The starting design was a 124-residue nanobody modelled against an anti-sigma factor antagonist from Streptomyces, where it sat across a loop segment and the neighbouring helices. All structures and outcomes described here were computed, and none was measured.

Target sequence: MTDSISVAKVTVELDVSTAGAMRKMLVDLVKQGRFFLVVDLTGVDHVDSTGVGVFIGVLKRIRAHDGALALVLTSDGVLRYFRWAGLTKVFPIFGTVDTAVEFLGREVPNAHA

Starting nanobody: EVQLVESGGGLVKPGGSLRLSCAASGFLLRRYAMAWFRQAPGKEREFVSAIDAIDKIQYADSVKGRFTISRDNAKNSLYLQMNSLRAEDTAVYYCAATLYQPDDLSPPDQYAYWGQGTLVTVSS

A model of the two together, with the target as the first chain:
């Protein structure tokens, strides 16, 4: 169950200067067959449209493989941006990594046929 | 398109029971935090109960022990069993849904989708 789920922690703000590295990290996980991803944003204080664009692009890749993506964030500022931009209608968002992992565990197909 | 449709409201005597239903369409209910809120005339919308995507449940203190929230993911529906009803439970009851699922599910501004409501009247 948890072997199917990858957790990627982001420790810097999400803007034009960091978005490329984060996109590469997440896309590389998808290329390795990791289609159930938790993105831990609890270390993030700031996000802009460039940073959000990374998550939308990764979500599209994951959905093409019948996967799922969940976000973890606790910053009121980042959450207000997500809510204002309508992103709380797009991404499942949780307050802890453990909750997000449990959520994705329910989305992973059973391996036994 | 996302829709939430409440049903099961009506007139009931004090001490009675009523079961509310909320049918969801346009999304998989199992992925969302789902909640019941209520609003009496002249009052602000009040949190009643919520259940998140991992089945963690919250109740307002005023309804604990009397109301039970549940969901049926196969029917894509949310329920509220209301027992030991009181006059102060009279309100329009709303179903709400959100992908944002923090530990505290009681603030109404966290919810992205709302139904149109179903009226519950508790009267002698």
């Amino acid at each position: 169950m948890t072997d199917s789920i990858s957790v990627a922690k982001v420790t810097v703000e999400l803007d034009v200067s960091t978005a490329g590295a984060m996109r590469k990290m997440l896309v590389d996980l998808v290329k390795q067959g990791r289609f159930f991803l938790v993105v831990d944003l609890t270390g993030v204080d700031h996000v802009d449209s460039t940073g959000v664009g990374v998550f939308i692009g990764v979500l599209k890749r994951i959905r093409a493989h019948d996967g799922a993506l969940a976000l973890v964030l606790t910053s009121d500022g980042v959450l207000r941006y997500f809510r204002w931009a309508g992103l709380t209608k797009v991404f499942p968002i949780f307050g802890t990594v453990d909750t997000a992992v449990e959520f994705l565990g329910r989305e992973v197909p059973n391996a036994h046929a | 398109e996302v829709q939430l449709v409440e049903s099961g409201g009506g007139l009931v005597k004090p001490g009675g029971s009523l079961r509310l239903s909320c049918a969801a369409s346009g999304f998989l209910l199992r992925r969302y935090a789902m909640a019941w809120f209520r609003q009496a005339p002249g009052k602000e919308r009040e949190f009643v109960s919520a259940i998140d995507a991992i089945d963690k449940i919250q109740y307002a203190d005023s309804v604990k022990g009397r109301f039970t929230i549940s969901r049926d993911n196969a029917k894509n529906s949310l329920y509220l069993q209301m027992n030991s009803l009181r006059a102060e439970d009279t309100a329009v009851y709303y179903c709400a849904a959100t992908l944002y699922q923090p530990d505290d599910l009681s603030p109404p501004d966290q919810y992205a989708y709302w139904g149109q409501g179903t009226l519950v009247t508790v009267s002698s």

Residues are numbered sequentially along each chain, without an antibody numbering scheme. In the binder's CDR3 loop, L99 lay against target K89, V90, F91 and P92, Y100 against target L79, T88 and I93, and Q101 against target F94. The backbones of L99 and Q101 were hydrogen-bonded to that of target I93, while binder A112 and Y113 leaned on target K89.

In CDR2, A53 touched target F103, and I54 rested on target T99, E102, F103 and R106. Target R106 also made a backbone hydrogen bond with binder I54 and a salt bridge with binder D55, and lay near the like charge of framework R71. From CDR1, R30 and R31 formed salt bridges with target E107, and R31 also reached target F103. Each round altered the best design so far, called the template.

## Round 1: Y100H

Consider Y100H, which was predicted to help binding. Histidine touched the same target residues as tyrosine had: L79, T88 and I93. The contacts therefore did not explain the gain, although a smaller ring that retained some polarity may have fitted this partly hydrophobic patch more comfortably. The variant became the template.

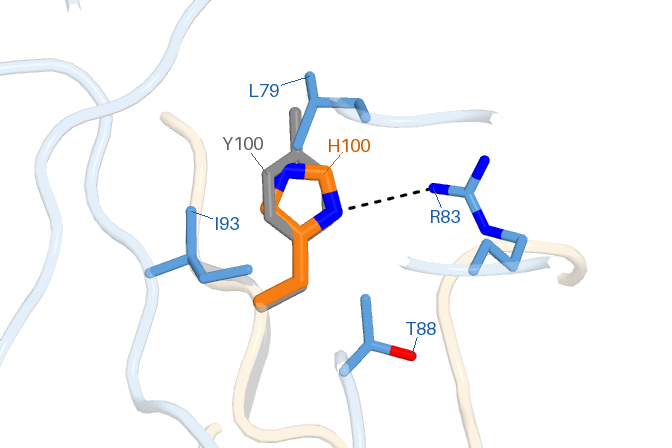
Y100H beside target L79, R83, T88 and I93, with the old side chain in gray, the new one in orange and target residues in blue. These views use one predicted model apiece and draw its polar contacts as dashes; some don't hold up in repeat predictions, and the text doesn't count them.

## Round 2: Q101K

With Q101K in place, the binder was expected to bind far worse. Glutamine had rested on target F94 while its backbone paired with target I93, but the lysine variant could not be placed reliably. A positive charge may have been costly beside these nonpolar residues. The template kept Q101.

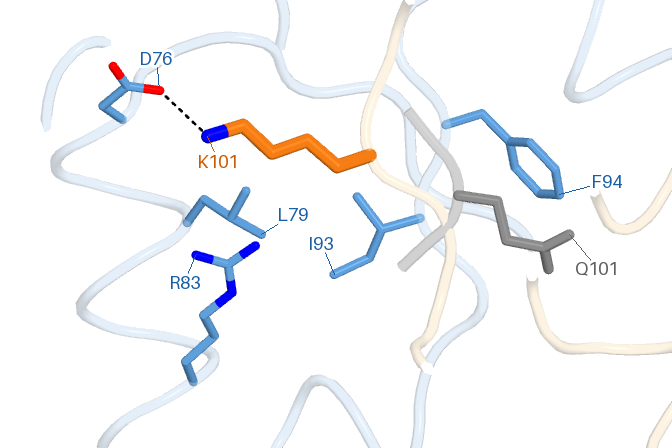
Q101K with target D76, L79, R83, I93 and F94.

## Round 3: L99F

Swapped into the template, L99F severely impaired predicted binding. Leucine had fitted along the target stretch from T88 to P92, and no dependable pose emerged with phenylalanine. Both are hydrophobic, so shape was the likelier problem: a broad, rigid ring might have kept the binder's backbone from approaching target I93. Leucine stayed.

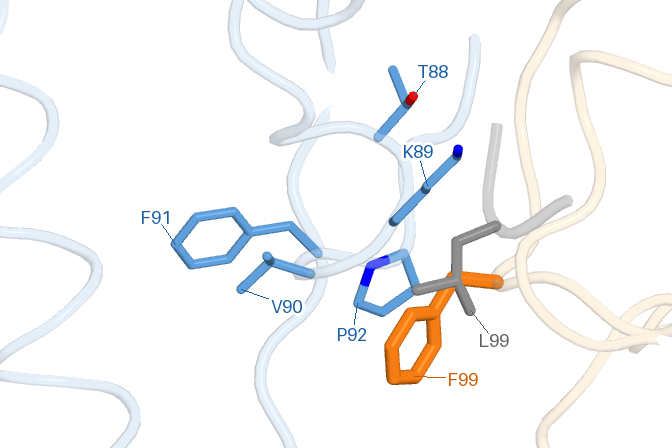
L99F against target T88, K89, V90, F91 and P92.

## Round 4: L99N

Modelled engagement of the target fell sharply in the L99N variant, and its position on the target became uncertain. Asparagine is close to leucine in size, but its amide pays a price for leaving water. It was probably a poor substitute against target V90, F91 and P92. The replacement was dropped.

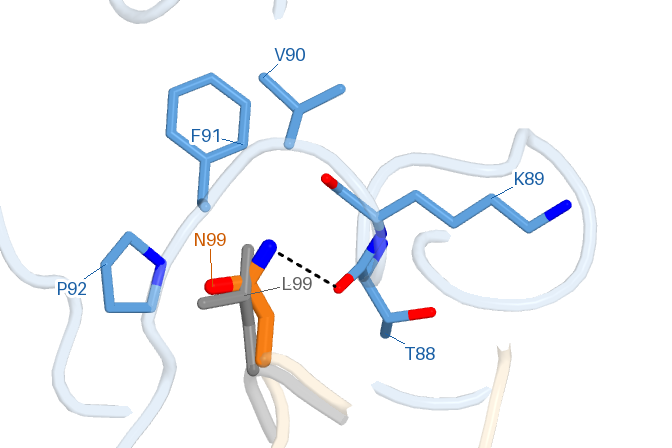
L99N beside the target segment from T88 to P92.

## Round 5: H100F

The binder was altered by H100F, and its predicted grip loosened greatly. Histidine had contacted target L79, T88 and I93, whereas phenylalanine gave no trustworthy arrangement. Since both tyrosine and histidine carry polar atoms, an aromatic ring alone was apparently insufficient, although no specific hydrogen bond accounted for the difference. H100 was retained.

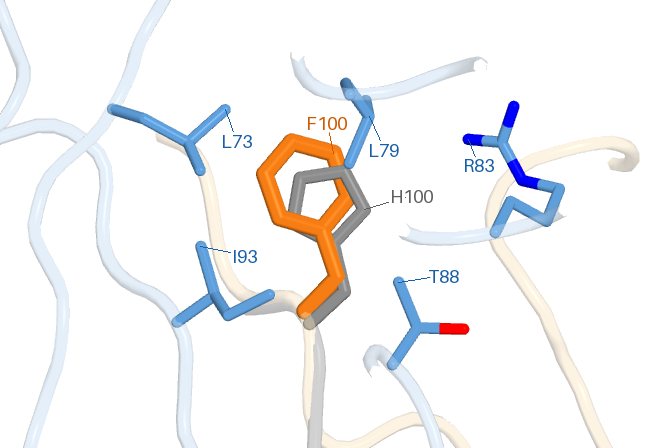
H100F among target L73, L79, R83, T88 and I93.

## Round 6: Q101L

Next came Q101L, which badly hurt predicted binding. The contacts with target I93 and F94 gave way to an unresolved pose. Leucine might seem a natural neighbour for those residues, but it branches closer to the backbone than glutamine and lacks the amide. Either difference could have mattered, and the template was unchanged.

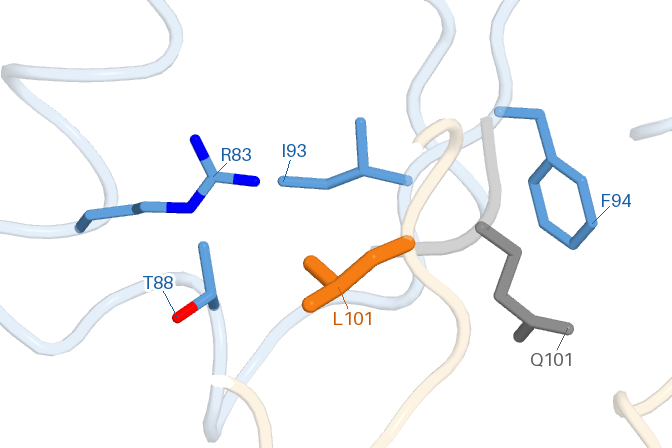
Q101L with target R83, T88, I93 and F94.

## Round 7: P107G

With P107G in place, the binder plausibly bound better, according to the prediction. Neither residue at this CDR3 position kept a steady contact with the target, so the effect was presumably indirect. Proline restricts the backbone and glycine frees it, which may have let the loop settle with less strain. G107 was carried forward alongside H100.

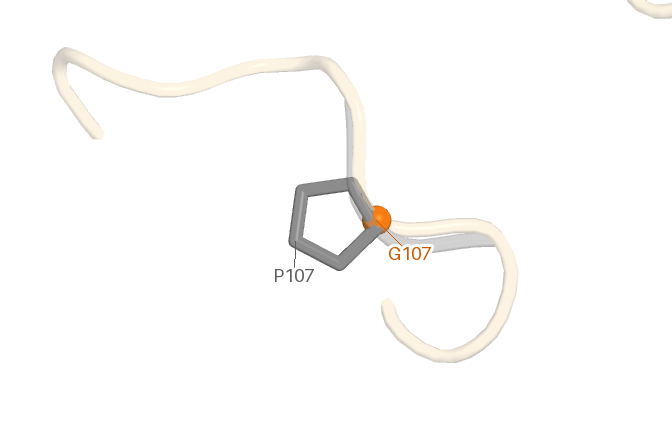
P107G in the binder, with no target residue near enough to be drawn.

## Round 8: L99W

Introducing L99W into the template strongly impaired computed binding. Leucine had lain on target K89 through P92, but the tryptophan variant found no convincing placement. Together with the phenylalanine and asparagine results, this suggested that the site needed a side chain that was both nonpolar and modest in size. L99 remained.

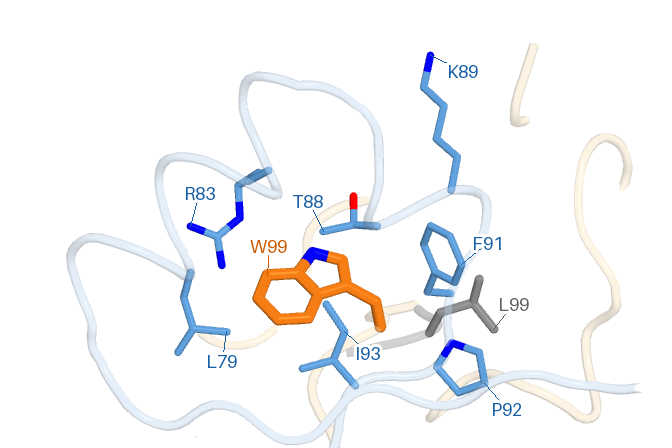
L99W with target residues including T88, K89, F91, P92 and I93.

## Round 9: I54E

Predicted engagement waned steeply with I54E. Isoleucine had covered target T99, E102, F103 and R106 along a helix face, and the variant had no reliable pose. Glutamate could in principle pair with R106, but it would also bring negative charge near E102 and take nonpolar cover from F103. Those costs probably dominated, and the template kept isoleucine.

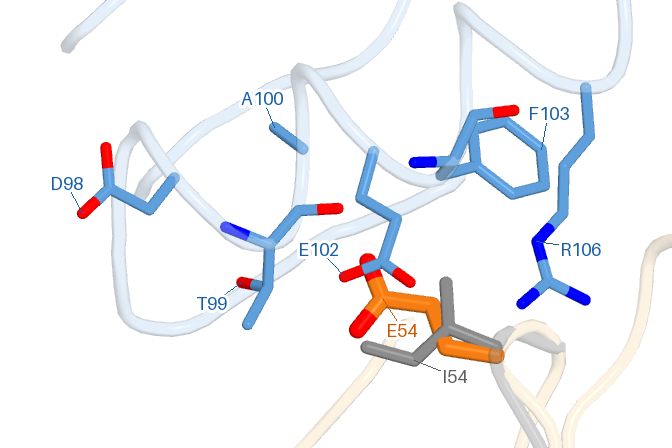
I54E laid onto the earlier design's pose, near target T99, E102, F103 and R106.

## Round 10: H100M

The replacement H100M left the binder's modelled grip much looser. In this template histidine touched target L79 and I93; methionine kept L79 but met T88 in place of I93. A flexible, nonpolar chain may have been unable to reproduce the fit of a flat, polar ring. Methionine was not adopted.

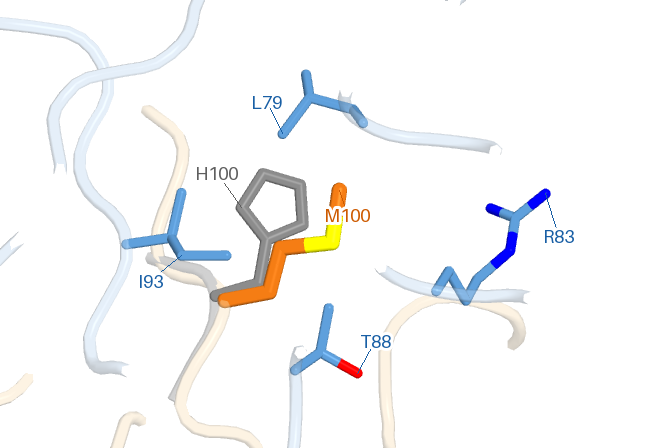
H100M beside target L79, R83, T88 and I93.

## Round 11: H100D

Take H100D, which was computed to hurt binding greatly. Aspartate formed a salt bridge with target R83 and touched target T88, which binder L99 now reached as well. However, histidine's contacts with target L79 and I93 were gone. The new charge pair apparently could not repay the lost nonpolar packing, so H100 stayed.

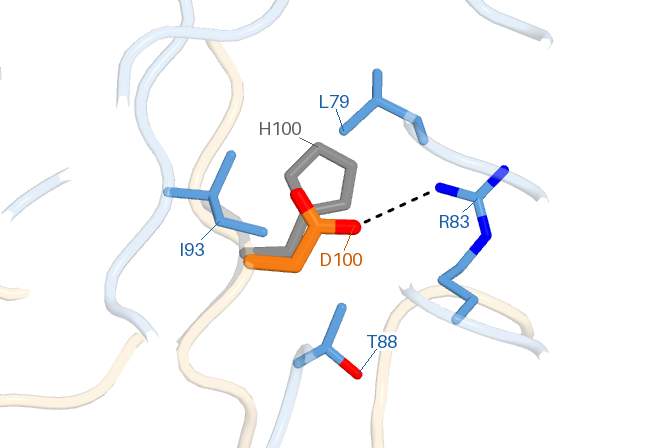
H100D with target L79, R83, T88 and I93.

## Round 12: Q101W

Carrying Q101W, the binder was expected to bind far more weakly. Tryptophan might have offered target F94 a larger surface than glutamine did, but no credible pose supported that idea. Its bulk may instead have disturbed the backbone pairing with target I93. The variant was set aside.

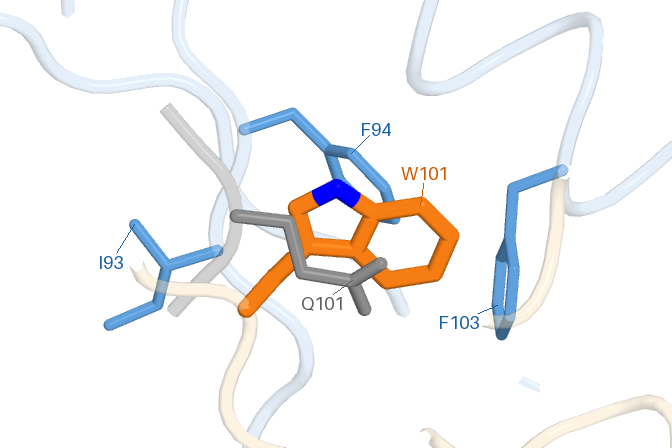
Q101W near target I93, F94 and F103.

## Round 13: Q110I

Placed in the template, Q110I boosted predicted binding. Glutamine at this CDR3 position had made no lasting target contact. Isoleucine just grazed target R83, and binder H100 regained its contact with target T88. So light a touch seemed unlikely to explain the gain alone, and the branched side chain may also have steadied the loop. I110 joined the template.

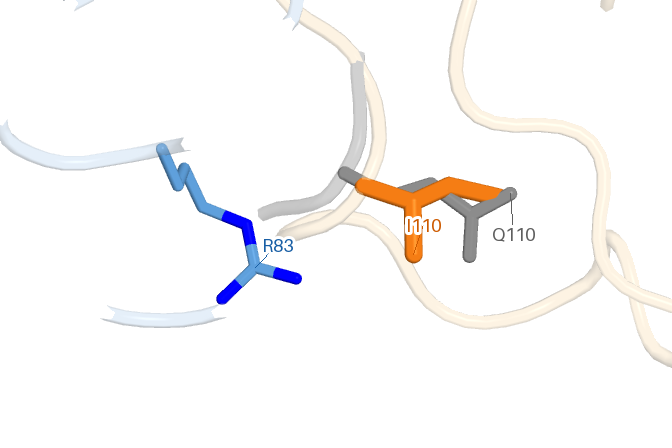
Q110I beside target R83.

## Round 14: Q101D

Computed engagement dropped heavily for the Q101D variant, which could not be positioned with confidence. Aspartate is shorter than glutamine and would hold a charge close to the backbone pairing with target I93, while probably offering less surface to target F94. Neither sign of charge had suited this position, and glutamine was kept.

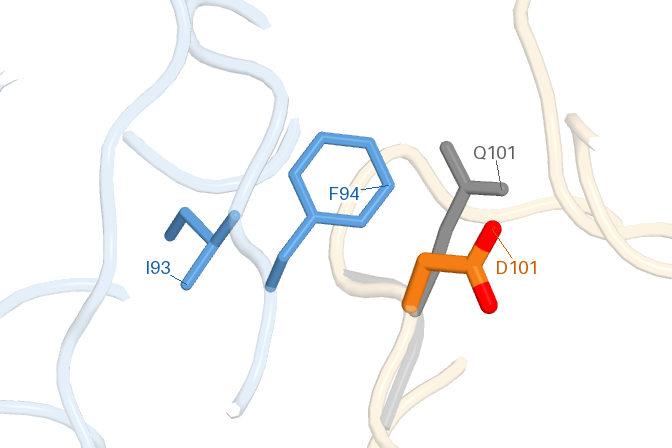
Q101D next to target I93 and F94.

## Round 15: A53W

The binder was changed by A53W, and its predicted hold weakened greatly. Alanine had touched only target F103, whereas tryptophan spread over target F94, T99, E102, F103 and R106. Meanwhile, binder I54 lost its packing against target T99, E102 and F103. The large ring seemed to have gained its contacts by displacing a better-fitting neighbour. A53 remained.

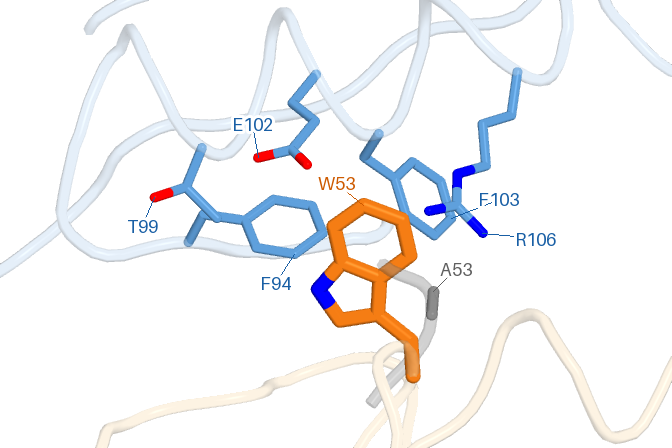
A53W against target F94, T99, E102, F103 and R106.

## Round 16: K56R

Now consider K56R, which helped binding in the model. Lysine at this CDR2 position had no consistent target contact, while arginine brushed target F94 and T99. Binder L99 also gained a backbone-to-backbone hydrogen bond with target T88. With the charge unchanged, arginine's longer reach and flat end may have subtly improved how the binder sat. R56 was carried forward.

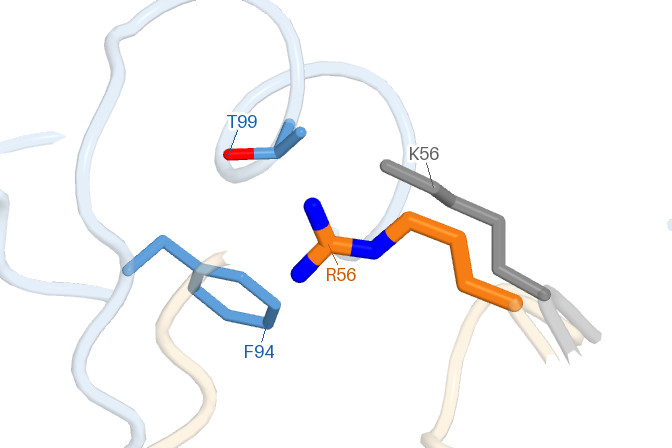
K56R near target F94 and T99.

## Round 17: D55E

With D55E in place, the binder was predicted to bind about as well as before. Glutamate preserved the salt bridge with target R106. Binder A53 lost a backbone hydrogen bond it had made to that arginine, but binder R71 was also no longer close to its like charge. These changes may have offset each other, and the template kept D55.

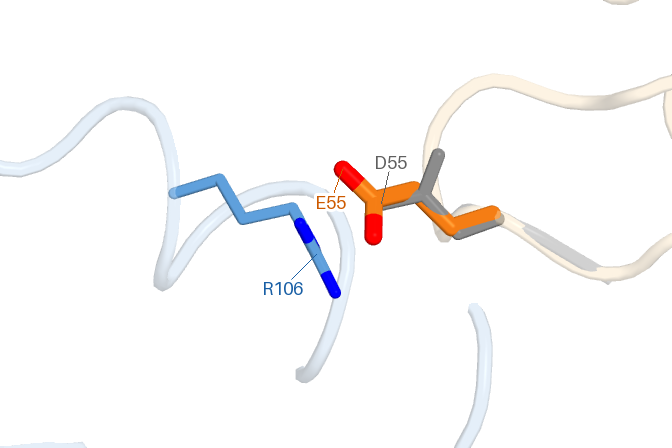
D55E beside target R106.

## Round 18: Q101Y

Swapping Q101Y into the template drastically impaired modelled binding. Where glutamine had engaged target I93 and F94, tyrosine left the pose in doubt. Charged, aliphatic and aromatic replacements had all fared poorly, pointing to a need for a slim, neutral, polar side chain, though the contacts alone did not show why. Q101 stayed.

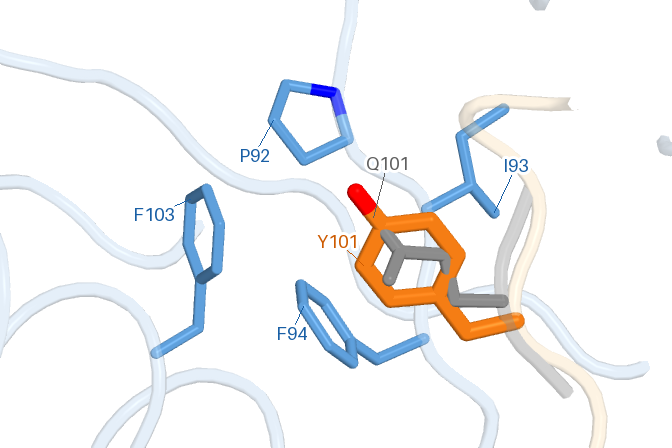
Q101Y with target P92, I93, F94 and F103.

## Round 19: I54D

Predicted engagement declined sharply in the I54D variant. Isoleucine's packing along target T99, E102, F103 and R106 gave way to an uncertain placement. As with glutamate, the likely cause was the exchange of a hydrophobic side chain for an acid near target E102. The replacement was rejected.

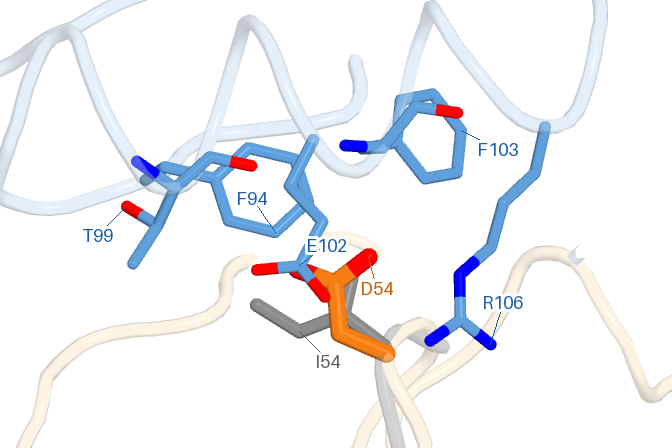
I54D laid onto the earlier design's pose, with target F94, T99, E102, F103 and R106.

## The best design and what the target favored

The highest-ranked design was the variant from round 16, carrying K56R+Y100H+P107G+Q110I. It was predicted to bind far better than the start, and its interface was modelled with confidence.

Final sequence: EVQLVESGGGLVKPGGSLRLSCAASGFLLRRYAMAWFRQAPGKEREFVSAIDAIDRIQYADSVKGRFTISRDNAKNSLYLQMNSLRAEDTAVYYCAATLHQPDDLSGPDIYAYWGQGTLVTVSS

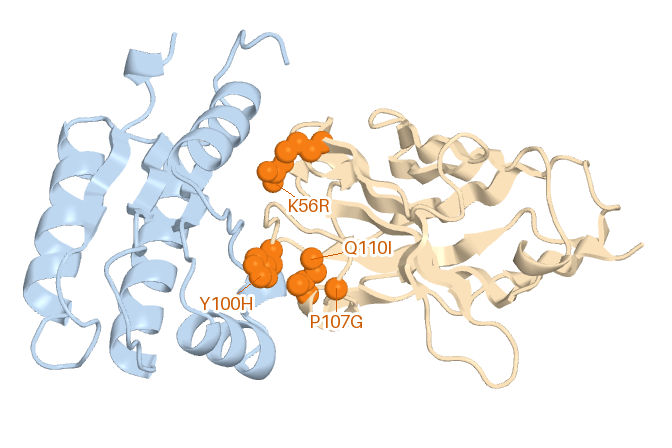
The whole final complex, with the target in pale blue, the binder in pale orange and the side chains that differ from the start as orange spheres.

The predictions favored a binder whose CDR3 backbone paired with target T88 and I93, supported by closely fitting side chains. These were leucine at binder position 99, a small polar ring at 100, and glutamine at 101 against target F94. On the helix around target F103, they favored a small residue at binder position 53 beside a hydrophobic I54, with either acid at 55 to meet target R106. Binder R30 and R31 paired with target E107, and binder A112 and Y113 rested on target K89, although none of these was varied.

At the margins, the predictions preferred binder R56, G107 and I110, despite their having little or no direct contact. Within the binder's central contacts, they argued against acids at 54, tryptophan at 53, aromatic rings or asparagine at 99, phenylalanine, methionine or aspartate at 100, and every tested departure from Q101. An extra salt bridge or a wider footprint was not favored when it came at the expense of existing packing.